# An antibody Fv against the Aliidiomarina protein ThiS

One phenylalanine stood out at this site on ThiS, a thiamine biosynthesis protein from Aliidiomarina. It sat on a strand among small, mostly nonpolar residues, just ahead of the C-terminal tail. All structures and outcomes described here came from computation, and none was measured at the bench.

Target sequence: MFIYINQHAIACGSDDTLAKVIRAYCDDHQLHFDEVAVAHNDSLMPRSQWAHQRVVAEQRFSLFSAVAGG

Starting Fv: VH: QVQLVQSGGGVVQPGRSLKLSCLASGYSVSKAIMNWVKQRPGRGLEWIGRIGSSDGRTHYNQDFKDRFTISRDKSKNTLYLQMNSLRPEDTAVYYCARLDDFSFEDWGQGTLVTVSS VL: DIQMTQSPSTLSASVGDRVTITCKASENSEFKFSWYQQKPGKAPKLLIYGAKNLQTGVPSRFSGSGSGTDFTLTISSLQPDDFATYYCGQAGERSFTFGQGTKVEVK

This is the structural model for those sequences.
């Protein structure tokens, strides 16, 4: 199944956590997992919930860097 | 659960230096964006600067960047603030804080620094 | 650089009052915007993150709202524990800025 981060489709399994998908996105885009924030439906998803939340097919997330790159 | 325990404050004379410590537990200082915040007696909060999680890059409020240096020691899980050429207006409580989700979720208890003759 | 204008500087209120504190940011900041409570001799405590999200353990009488550059903290029914100083804050690209603070004191 697929979910979307910043319009990029991410292949994932039905049991994957949000944390796993975010980490994969960061690795693919040369971002640091520890320095990003994520929003869903115009609301921040707190980092403390990422490991406990399973992704749902076709979910769309926005990801922001907390520290701008050079 | 993240906990930040601060130490290293005290009374110092103008022109001297002081190094503040912030010991983290429940979390690695190298996996968080760590910050220092100043609060003068009876005044508001003033951001000093930060150190990035992965690359250790620092960014400072212009008012502090010439005299203050932020560093960390991964083996001791400790954040530091080196304060040089101290002035009476540096008399304040200094907080360390972890930035997450664009917000300061966890704060140290604060360290009082008094700069007086 | 982000500039924050917080108002009022001081607010006198009674238990049970609806209290409203505002901050204006110089830049659109919705997800980077937060509210803090501080009592004398204590470290600040995060109340609201992402402009409108209630931090875990914060009473539901606190709420945040706003869009663009205008943000509001509301206490729907002020309690004795709510007399404190409140700060807004905004993360910048390589910085962070606090508002000047609002002291909420007993009327």
């Amino acid at each position: 199944m697929f979910i979307y981060i910043n319009q990029h489709a991410i292949a994932c399994g039905s049991d994957d956590t949000l944390a796993k998908v975010i980490r994969a996105y960061c690795d693919d885009h040369q971002l640091h997992f520890d320095e990003v924030a994520v929003a869903h439906n115009d609301s921040l998803m707190p980092r403390s919930q990422w490991a406990h939340q399973r992704v749902v097919a076709e979910q769309r997330f926005s990801l922001f860097s907390a520290v701008a790159g050079g | 659960q993240v906990q930040l325990v601060q130490s290293g404050g005290g009374v110092v004379q103008p022109g001297r230096s002081l190094k503040l410590s912030c010991l983290a537990s429940g979390y690695s200082v190298s996996k968080a964006i760590m910050n220092w915040v100043k609060q003068r007696p009876g005044r508001g909060l003033e951001w000093i600067g930060r150190i990035g999680s992965s690359d250790g890059r620092t960014h400072y409020n212009q008012d502090f960047k010439d005299r203050f240096t932020i560093s960390r020691d991964k083996s001791k899980n400790t954040l530091y603030l080196q304060m040089n050429s101290l002035r009476p207006e540096d008399t304040a409580v200094y907080y360390c804080a972890r930035l997450d989700d664009f917000s300061f979720e966890d704060w140290g208890q604060g360290t009082l620094v008094t700069v007086s003759s | 650089d982000i500039q924050m204008t917080q108002s009022p500087s001081t607010l006198s209120a009674s238990v049970g009052d609806r209290v409203t504190i505002t901050c204006k940011a110089s830049e659109n900041s919705e997800f980077k915007f937060s509210w803090y409570q501080q009592k004398p001799g204590k470290a600040p405590k995060l109340l609201i993150y992402g402009a409108k999200n209630l931090q875990t353990g914060v009473p539901s009488r606190f709420s945040g709202s706003g869009s663009g550059t205008d943000f509001t903290l509301t206490i729907s029914s002020l309690q004795p524990d709510d007399f404190a100083t409140y700060y807004c804050g905004q993360a910048g690209e390589r910085s962070f800025t606090f508002g000047q603070g609002t002291k909420v004191e007993v009327k």

Residues are numbered sequentially along each chain. In the starting model, heavy Phe102 and light Phe31 both lay against that phenylalanine, target Phe64. Heavy CDR2 held target Glu35, heavy CDR3 met target Arg47, and light CDR3 reached the tail.

## Heavy CDR2 and the light chain loops

Trial 1 changed heavy serine 53 to aspartate and light asparagine 53 to leucine. The serine had hydrogen bonded to target Glu35, the asparagine to target Ser43. Relative to the parent sequence, predicted affinity was sharply lowered. No reliable complex emerged, but an aspartate facing a glutamate would probably be repelled, and a leucine side chain cannot hydrogen bond.

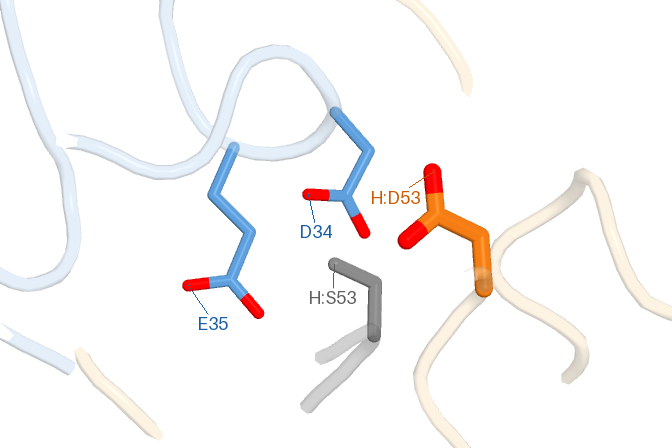
Heavy serine 53 (gray) to aspartate (orange), with target Asp34 and Glu35 in blue. The close-ups each come from a single predicted structure, whose polar contacts are dashed; a bond that most other predictions lack is treated as absent in the text.

Trial 2 changed light lysine 32, which had no steady partner, to arginine, and light glutamate 93, which rested on target Ala68, to serine. The changes helped modelled binding, and this variant became the parent sequence. Light Ser93 made a main-chain hydrogen bond with target Ala68, and light Arg32 grazed target Ser65, which heavy Phe102 no longer touched. The tail may have been better seated, though neither change was tested alone.

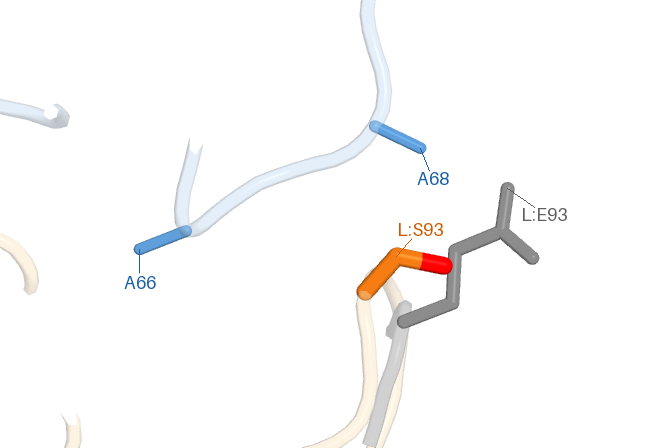
Light glutamate 93 to serine, beside target Ala66 and Ala68.

Trial 3 changed heavy arginine 50 to glutamine and light arginine 32 to valine. The first had bonded to the backbone of target Ala66 and leaned on Val67, while the second had grazed target Ser65. Predicted binding with this pair worsened greatly. The Fv could not be placed with confidence, so I can only suppose that the shorter side chains fell short of the tail.

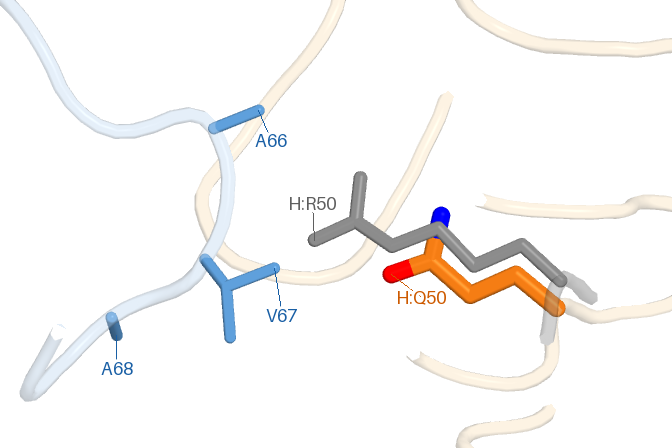
Heavy arginine 50 to glutamine, with target Ala66, Val67 and Ala68.

## The hydrophobic patch and its borders

Trial 4 changed heavy arginine 57, which brushed target Ala68 and Gly70, to proline, and heavy phenylalanine 102, which covered target Ala37, Phe64 and Ala66, to tyrosine. Computed affinity came out far behind the parent's, with no dependable structure. A hydroxyl may have been costly to bury in this nonpolar patch, or proline may have distorted heavy CDR2.

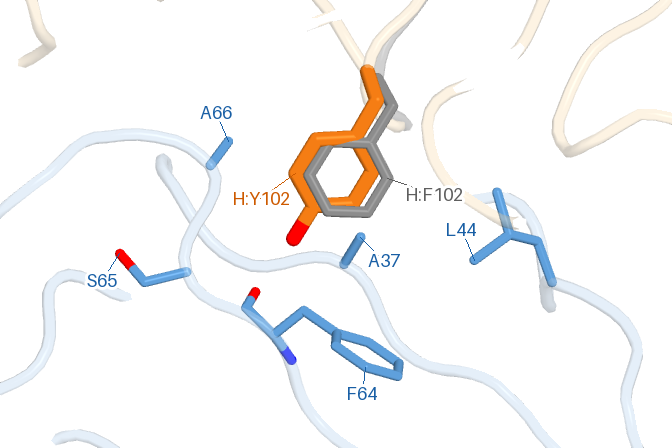
Heavy phenylalanine 102 to tyrosine, laid onto the parent's pose among target Ala37, Leu44, Phe64 and Ala66.

Trial 5 changed light tyrosine 49, a framework residue lying on target Leu44 and Pro46, to lysine, and light glycine 92, just touching target Ala66, to serine. Here, predicted binding got worse. Both new residues kept those contacts, and heavy Asp101 gained packing on target Arg47. However, light Lys52 traded its hydrogen bond to target Asp42 for one to Ser43, and light Asn53 lost its own. A flexible lysine probably supported this edge less well than a ring.

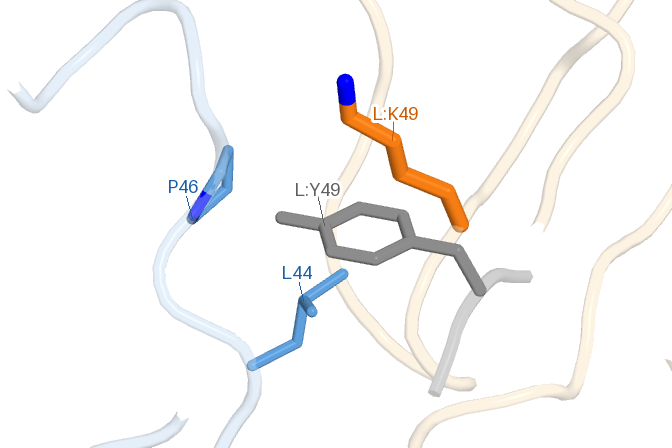
Light tyrosine 49 to lysine, against target Leu44 and Pro46.

Trial 6 changed heavy lysine 31, in faint contact with target Asp34, to serine, and light serine 93, bonded to target Ala68, back to glutamate. Expected affinity was neither appreciably raised nor lowered, and the parent was kept. The contacts persisted, including the main-chain bond, which evidently did not require serine. That hinted, without proving, that light Arg32 had mattered more in trial 2.

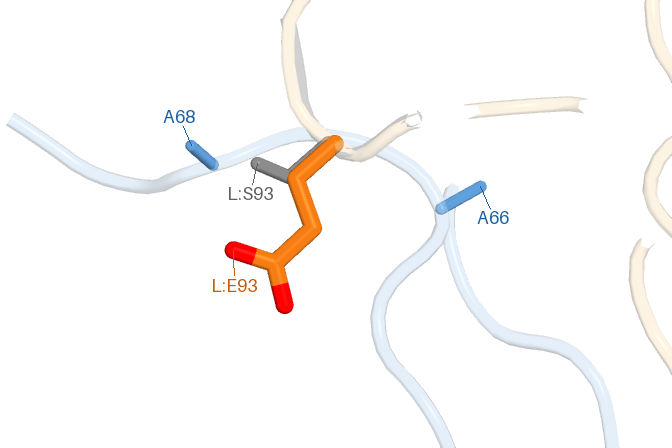
Light serine 93 to glutamate, beside target Ala66 and Ala68.

Trial 7 changed heavy aspartate 101 to asparagine and light arginine 32 to isoleucine. The aspartate had sat against target Pro46 and bonded to the backbone of Arg47, and the arginine had skimmed target Ser65. The changes badly hurt predicted binding and left no trustworthy model. Asparagine accepts hydrogen bonds less strongly than a carboxylate, but losing the arginine could equally have been responsible.

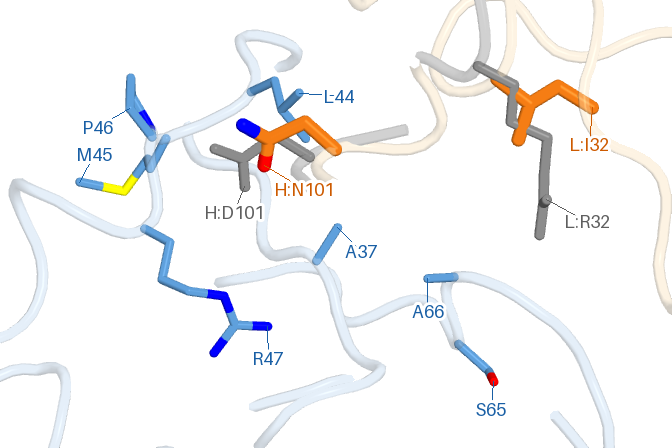
Heavy aspartate 101 to asparagine and light arginine 32 to isoleucine, near target Pro46, Arg47, Ser65 and Ala66.

Trial 8 changed heavy arginine 57, at the tip of the target's tail, to histidine, and heavy phenylalanine 102, on target Ala37, Phe64 and Ala66, to glutamine. Modelled binding worsened severely, and the arrangement of the complex became uncertain. A polar amide was probably a poor partner for alanine methyls and a phenyl ring.

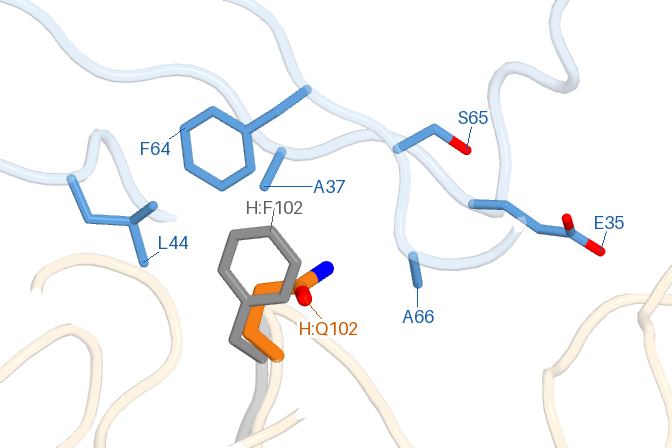
Heavy phenylalanine 102 to glutamine, among target Ala37, Leu44, Phe64 and Ala66.

Trial 9 changed heavy arginine 50, which held target Ala66 and Val67, to glutamine, and heavy phenylalanine 102, on the patch around target Phe64, to aspartate. Predicted affinity fell far behind the parent's, without a credible structure. Burying a charge among hydrocarbon side chains is expensive, although the glutamine had also appeared in trial 3 and could share the blame.

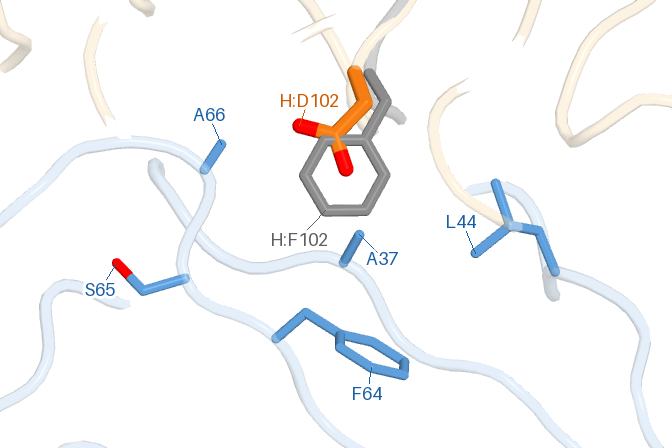
Heavy phenylalanine 102 to aspartate, superposed on the parent's pose with target Ala37, Phe64 and Ala66.

Trial 10 changed light phenylalanine 31 to tyrosine and light glycine 92 to asparagine. The ring had spanned target Ala39, Asp42, Ser43, Leu44 and Phe64, and the glycine had brushed target Ala66. With these changes, computed binding stayed about where it was, and neither was carried forward. The contacts were unchanged, suggesting room for both the hydroxyl and the amide.

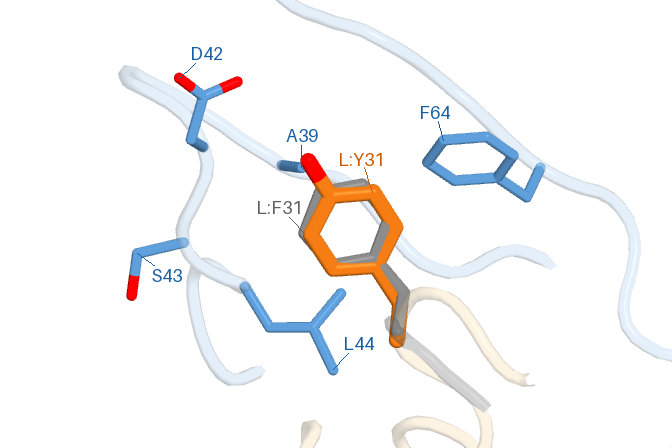
Light phenylalanine 31 to tyrosine, with target Ala39, Asp42, Ser43, Leu44 and Phe64.

## The target's tail and acidic loop

Trial 11 changed heavy arginine 57, loosely touching target Ala68 and Gly70, to methionine, and light serine 93, bonded to target Ala68, to tyrosine. Predicted affinity was greatly lowered relative to the parent. The methionine found no stable partner. The tyrosine lay on target Ala68 and Gly69 without the main-chain bond, and light Arg94 lost contact with target Ala68. The bulky ring may have pushed the tail out of register.

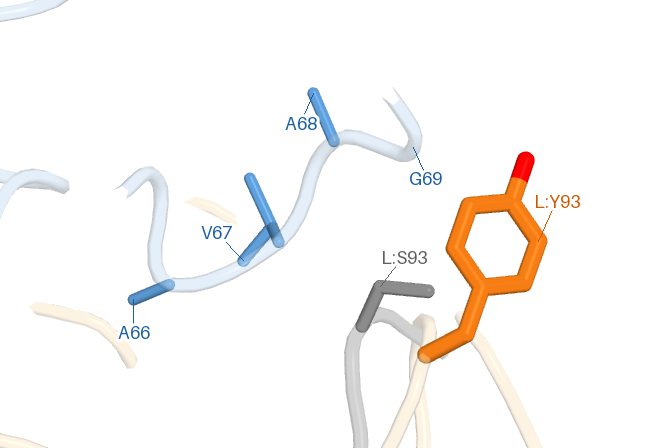
Light serine 93 to tyrosine, along target Ala66, Val67, Ala68 and Gly69.

Trial 12 changed heavy isoleucine 33, which pressed on target Glu35 and Val67, to arginine, and light glycine 50, just reaching target Leu44, to lysine. The pair greatly hurt modelled binding, and no convincing complex was obtained. Despite the nearby glutamate, long charged side chains probably crowded places where compact ones had fitted.

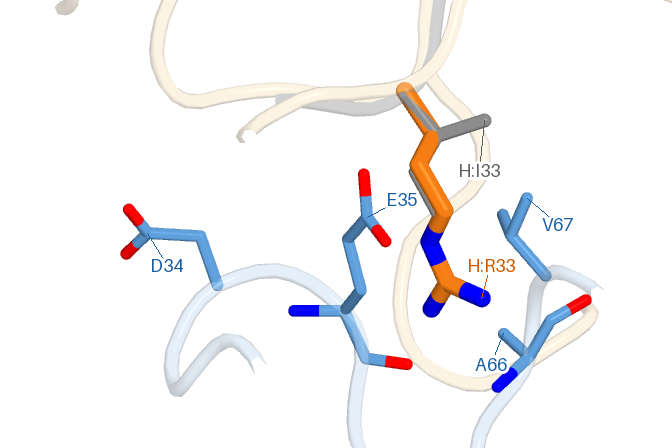
Heavy isoleucine 33 to arginine, laid onto the parent's pose near target Asp34, Glu35, Ala66 and Val67.

Trial 13 changed heavy serine 53, hydrogen bonded to target Glu35, to alanine, and heavy aspartate 101, on target Pro46 and the Arg47 backbone, to glycine. Predicted binding worsened by a wide margin. The alanine kept the backbone bond to target Glu35 but lacked the hydroxyl's, while the glycine merely grazed target Ala37 and Ala66. Light Arg94 also left target Ala68. Losing the side-chain hydrogen bonds was the likeliest cause, in unknown shares.

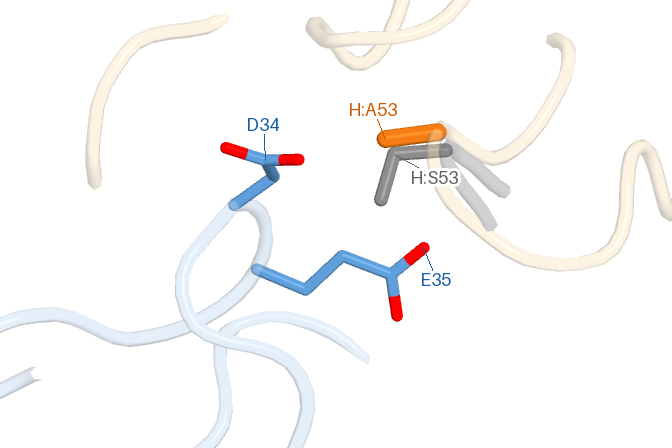
Heavy serine 53 to alanine, beside target Asp34 and Glu35.

## The nonpolar centre and its polar rim

Trial 14 changed heavy glycine 52, scarcely touching target Glu35, to leucine, and heavy phenylalanine 102, on target Ala37, Phe64 and Ala66, to leucine. Computed affinity came out ahead, making this the parent sequence. Heavy Leu102 kept the ring's partners, and heavy Leu52 reached target Val67. Light Arg32 replaced heavy Arg50 in bonding to the target Ala66 backbone, and heavy Arg57 bonded to that of target Gly69. Leucine presumably suited the patch because it brought no polar group, unlike tyrosine, glutamine or aspartate, though the gain may have come from heavy Leu52.

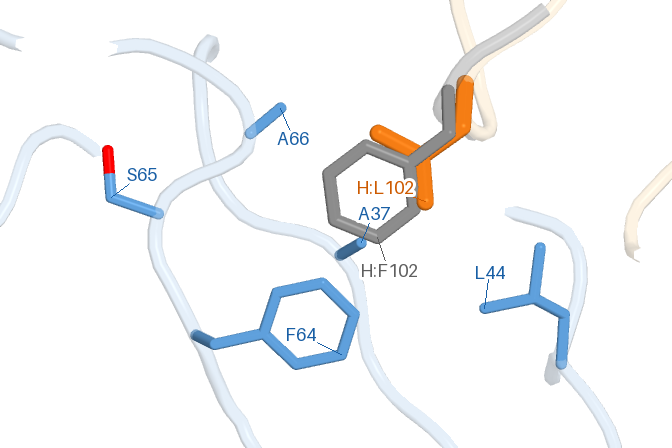
Heavy phenylalanine 102 to leucine, among target Ala37, Leu44, Phe64 and Ala66.

Trial 15 changed light phenylalanine 31, spread over target Ala39, Asp42 to Leu44, and Phe64, to glutamine, and light tyrosine 49, on target Leu44 and Pro46, to arginine. This time, predicted binding got much worse. The glutamine retained only target Phe64, the arginine made no lasting contact, and the newly gained bonds to the tail disappeared. Removing both rings probably uncovered target Leu44 and loosened the wider interface.

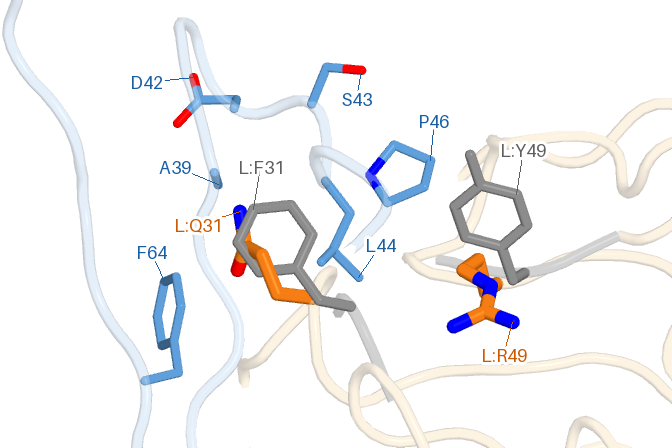
Light phenylalanine 31 to glutamine and light tyrosine 49 to arginine, around target Leu44, Pro46 and Phe64.

Trial 16 changed heavy aspartate 100, salt-bridged to target Arg47, to glutamate, and light alanine 91, which had no consistent contact, to leucine. Predicted affinity was raised relative to the parent, and both changes were kept. The glutamate still lay against target Arg47, but without the salt bridge. Light Leu91 met target Ala66 and Val67, heavy His59 closed onto target Val67 and Ala68, and heavy Leu52 reached target Glu35. Tighter packing around the tail plausibly outweighed the lost ion pair.

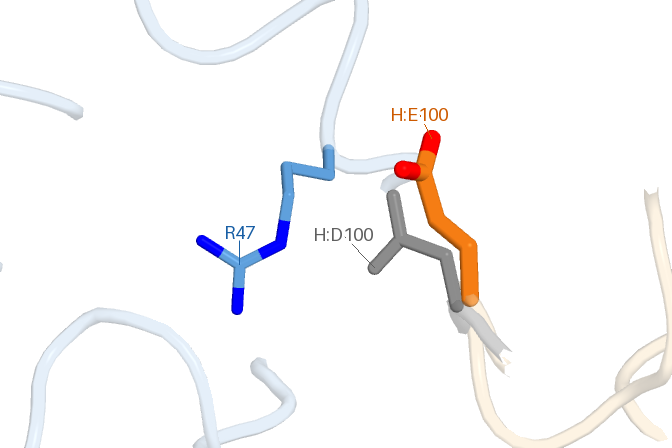
Heavy aspartate 100 to glutamate, beside target Arg47.

## The whole interface

The trial 16 variant was the best overall, with a confidently modelled interface and predicted binding far better than at the start. It carried heavy Leu52, Glu100 and Leu102 with light Arg32, Leu91 and Ser93.

Final Fv: VH: QVQLVQSGGGVVQPGRSLKLSCLASGYSVSKAIMNWVKQRPGRGLEWIGRILSSDGRTHYNQDFKDRFTISRDKSKNTLYLQMNSLRPEDTAVYYCARLEDLSFEDWGQGTLVTVSS VL: DIQMTQSPSTLSASVGDRVTITCKASENSEFRFSWYQQKPGKAPKLLIYGAKNLQTGVPSRFSGSGSGTDFTLTISSLQPDDFATYYCGQLGSRSFTFGQGTKVEVK

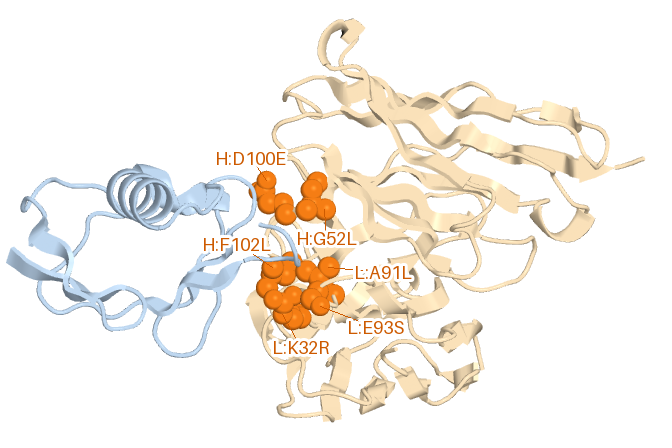
The final complex, with the target pale blue, the Fv pale orange and side chains that differ from the start as orange spheres.

Since changes came in pairs, preferences at single positions remained inferences. The predictions favored hydrophobic cover over target Ala37, Leu44, Pro46 and Phe64, supplied by leucine or phenylalanine at heavy 102, phenylalanine or tyrosine at light 31, and tyrosine at light 49. Along the tail, they favored leucines at heavy 52 and light 91 around target Val67, with light Arg32 and the main chain of light 93 bonding to the target's backbone. At the rim, they favored keeping heavy Ser53 on target Glu35 and heavy Asp101 on the target Arg47 backbone, while the salt bridge from heavy 100 appeared dispensable. They argued against polar groups at heavy 102, an acid facing target Glu35, long cations at heavy 33 and light 50, short branched residues at light 32, and a bulky ring at light 93.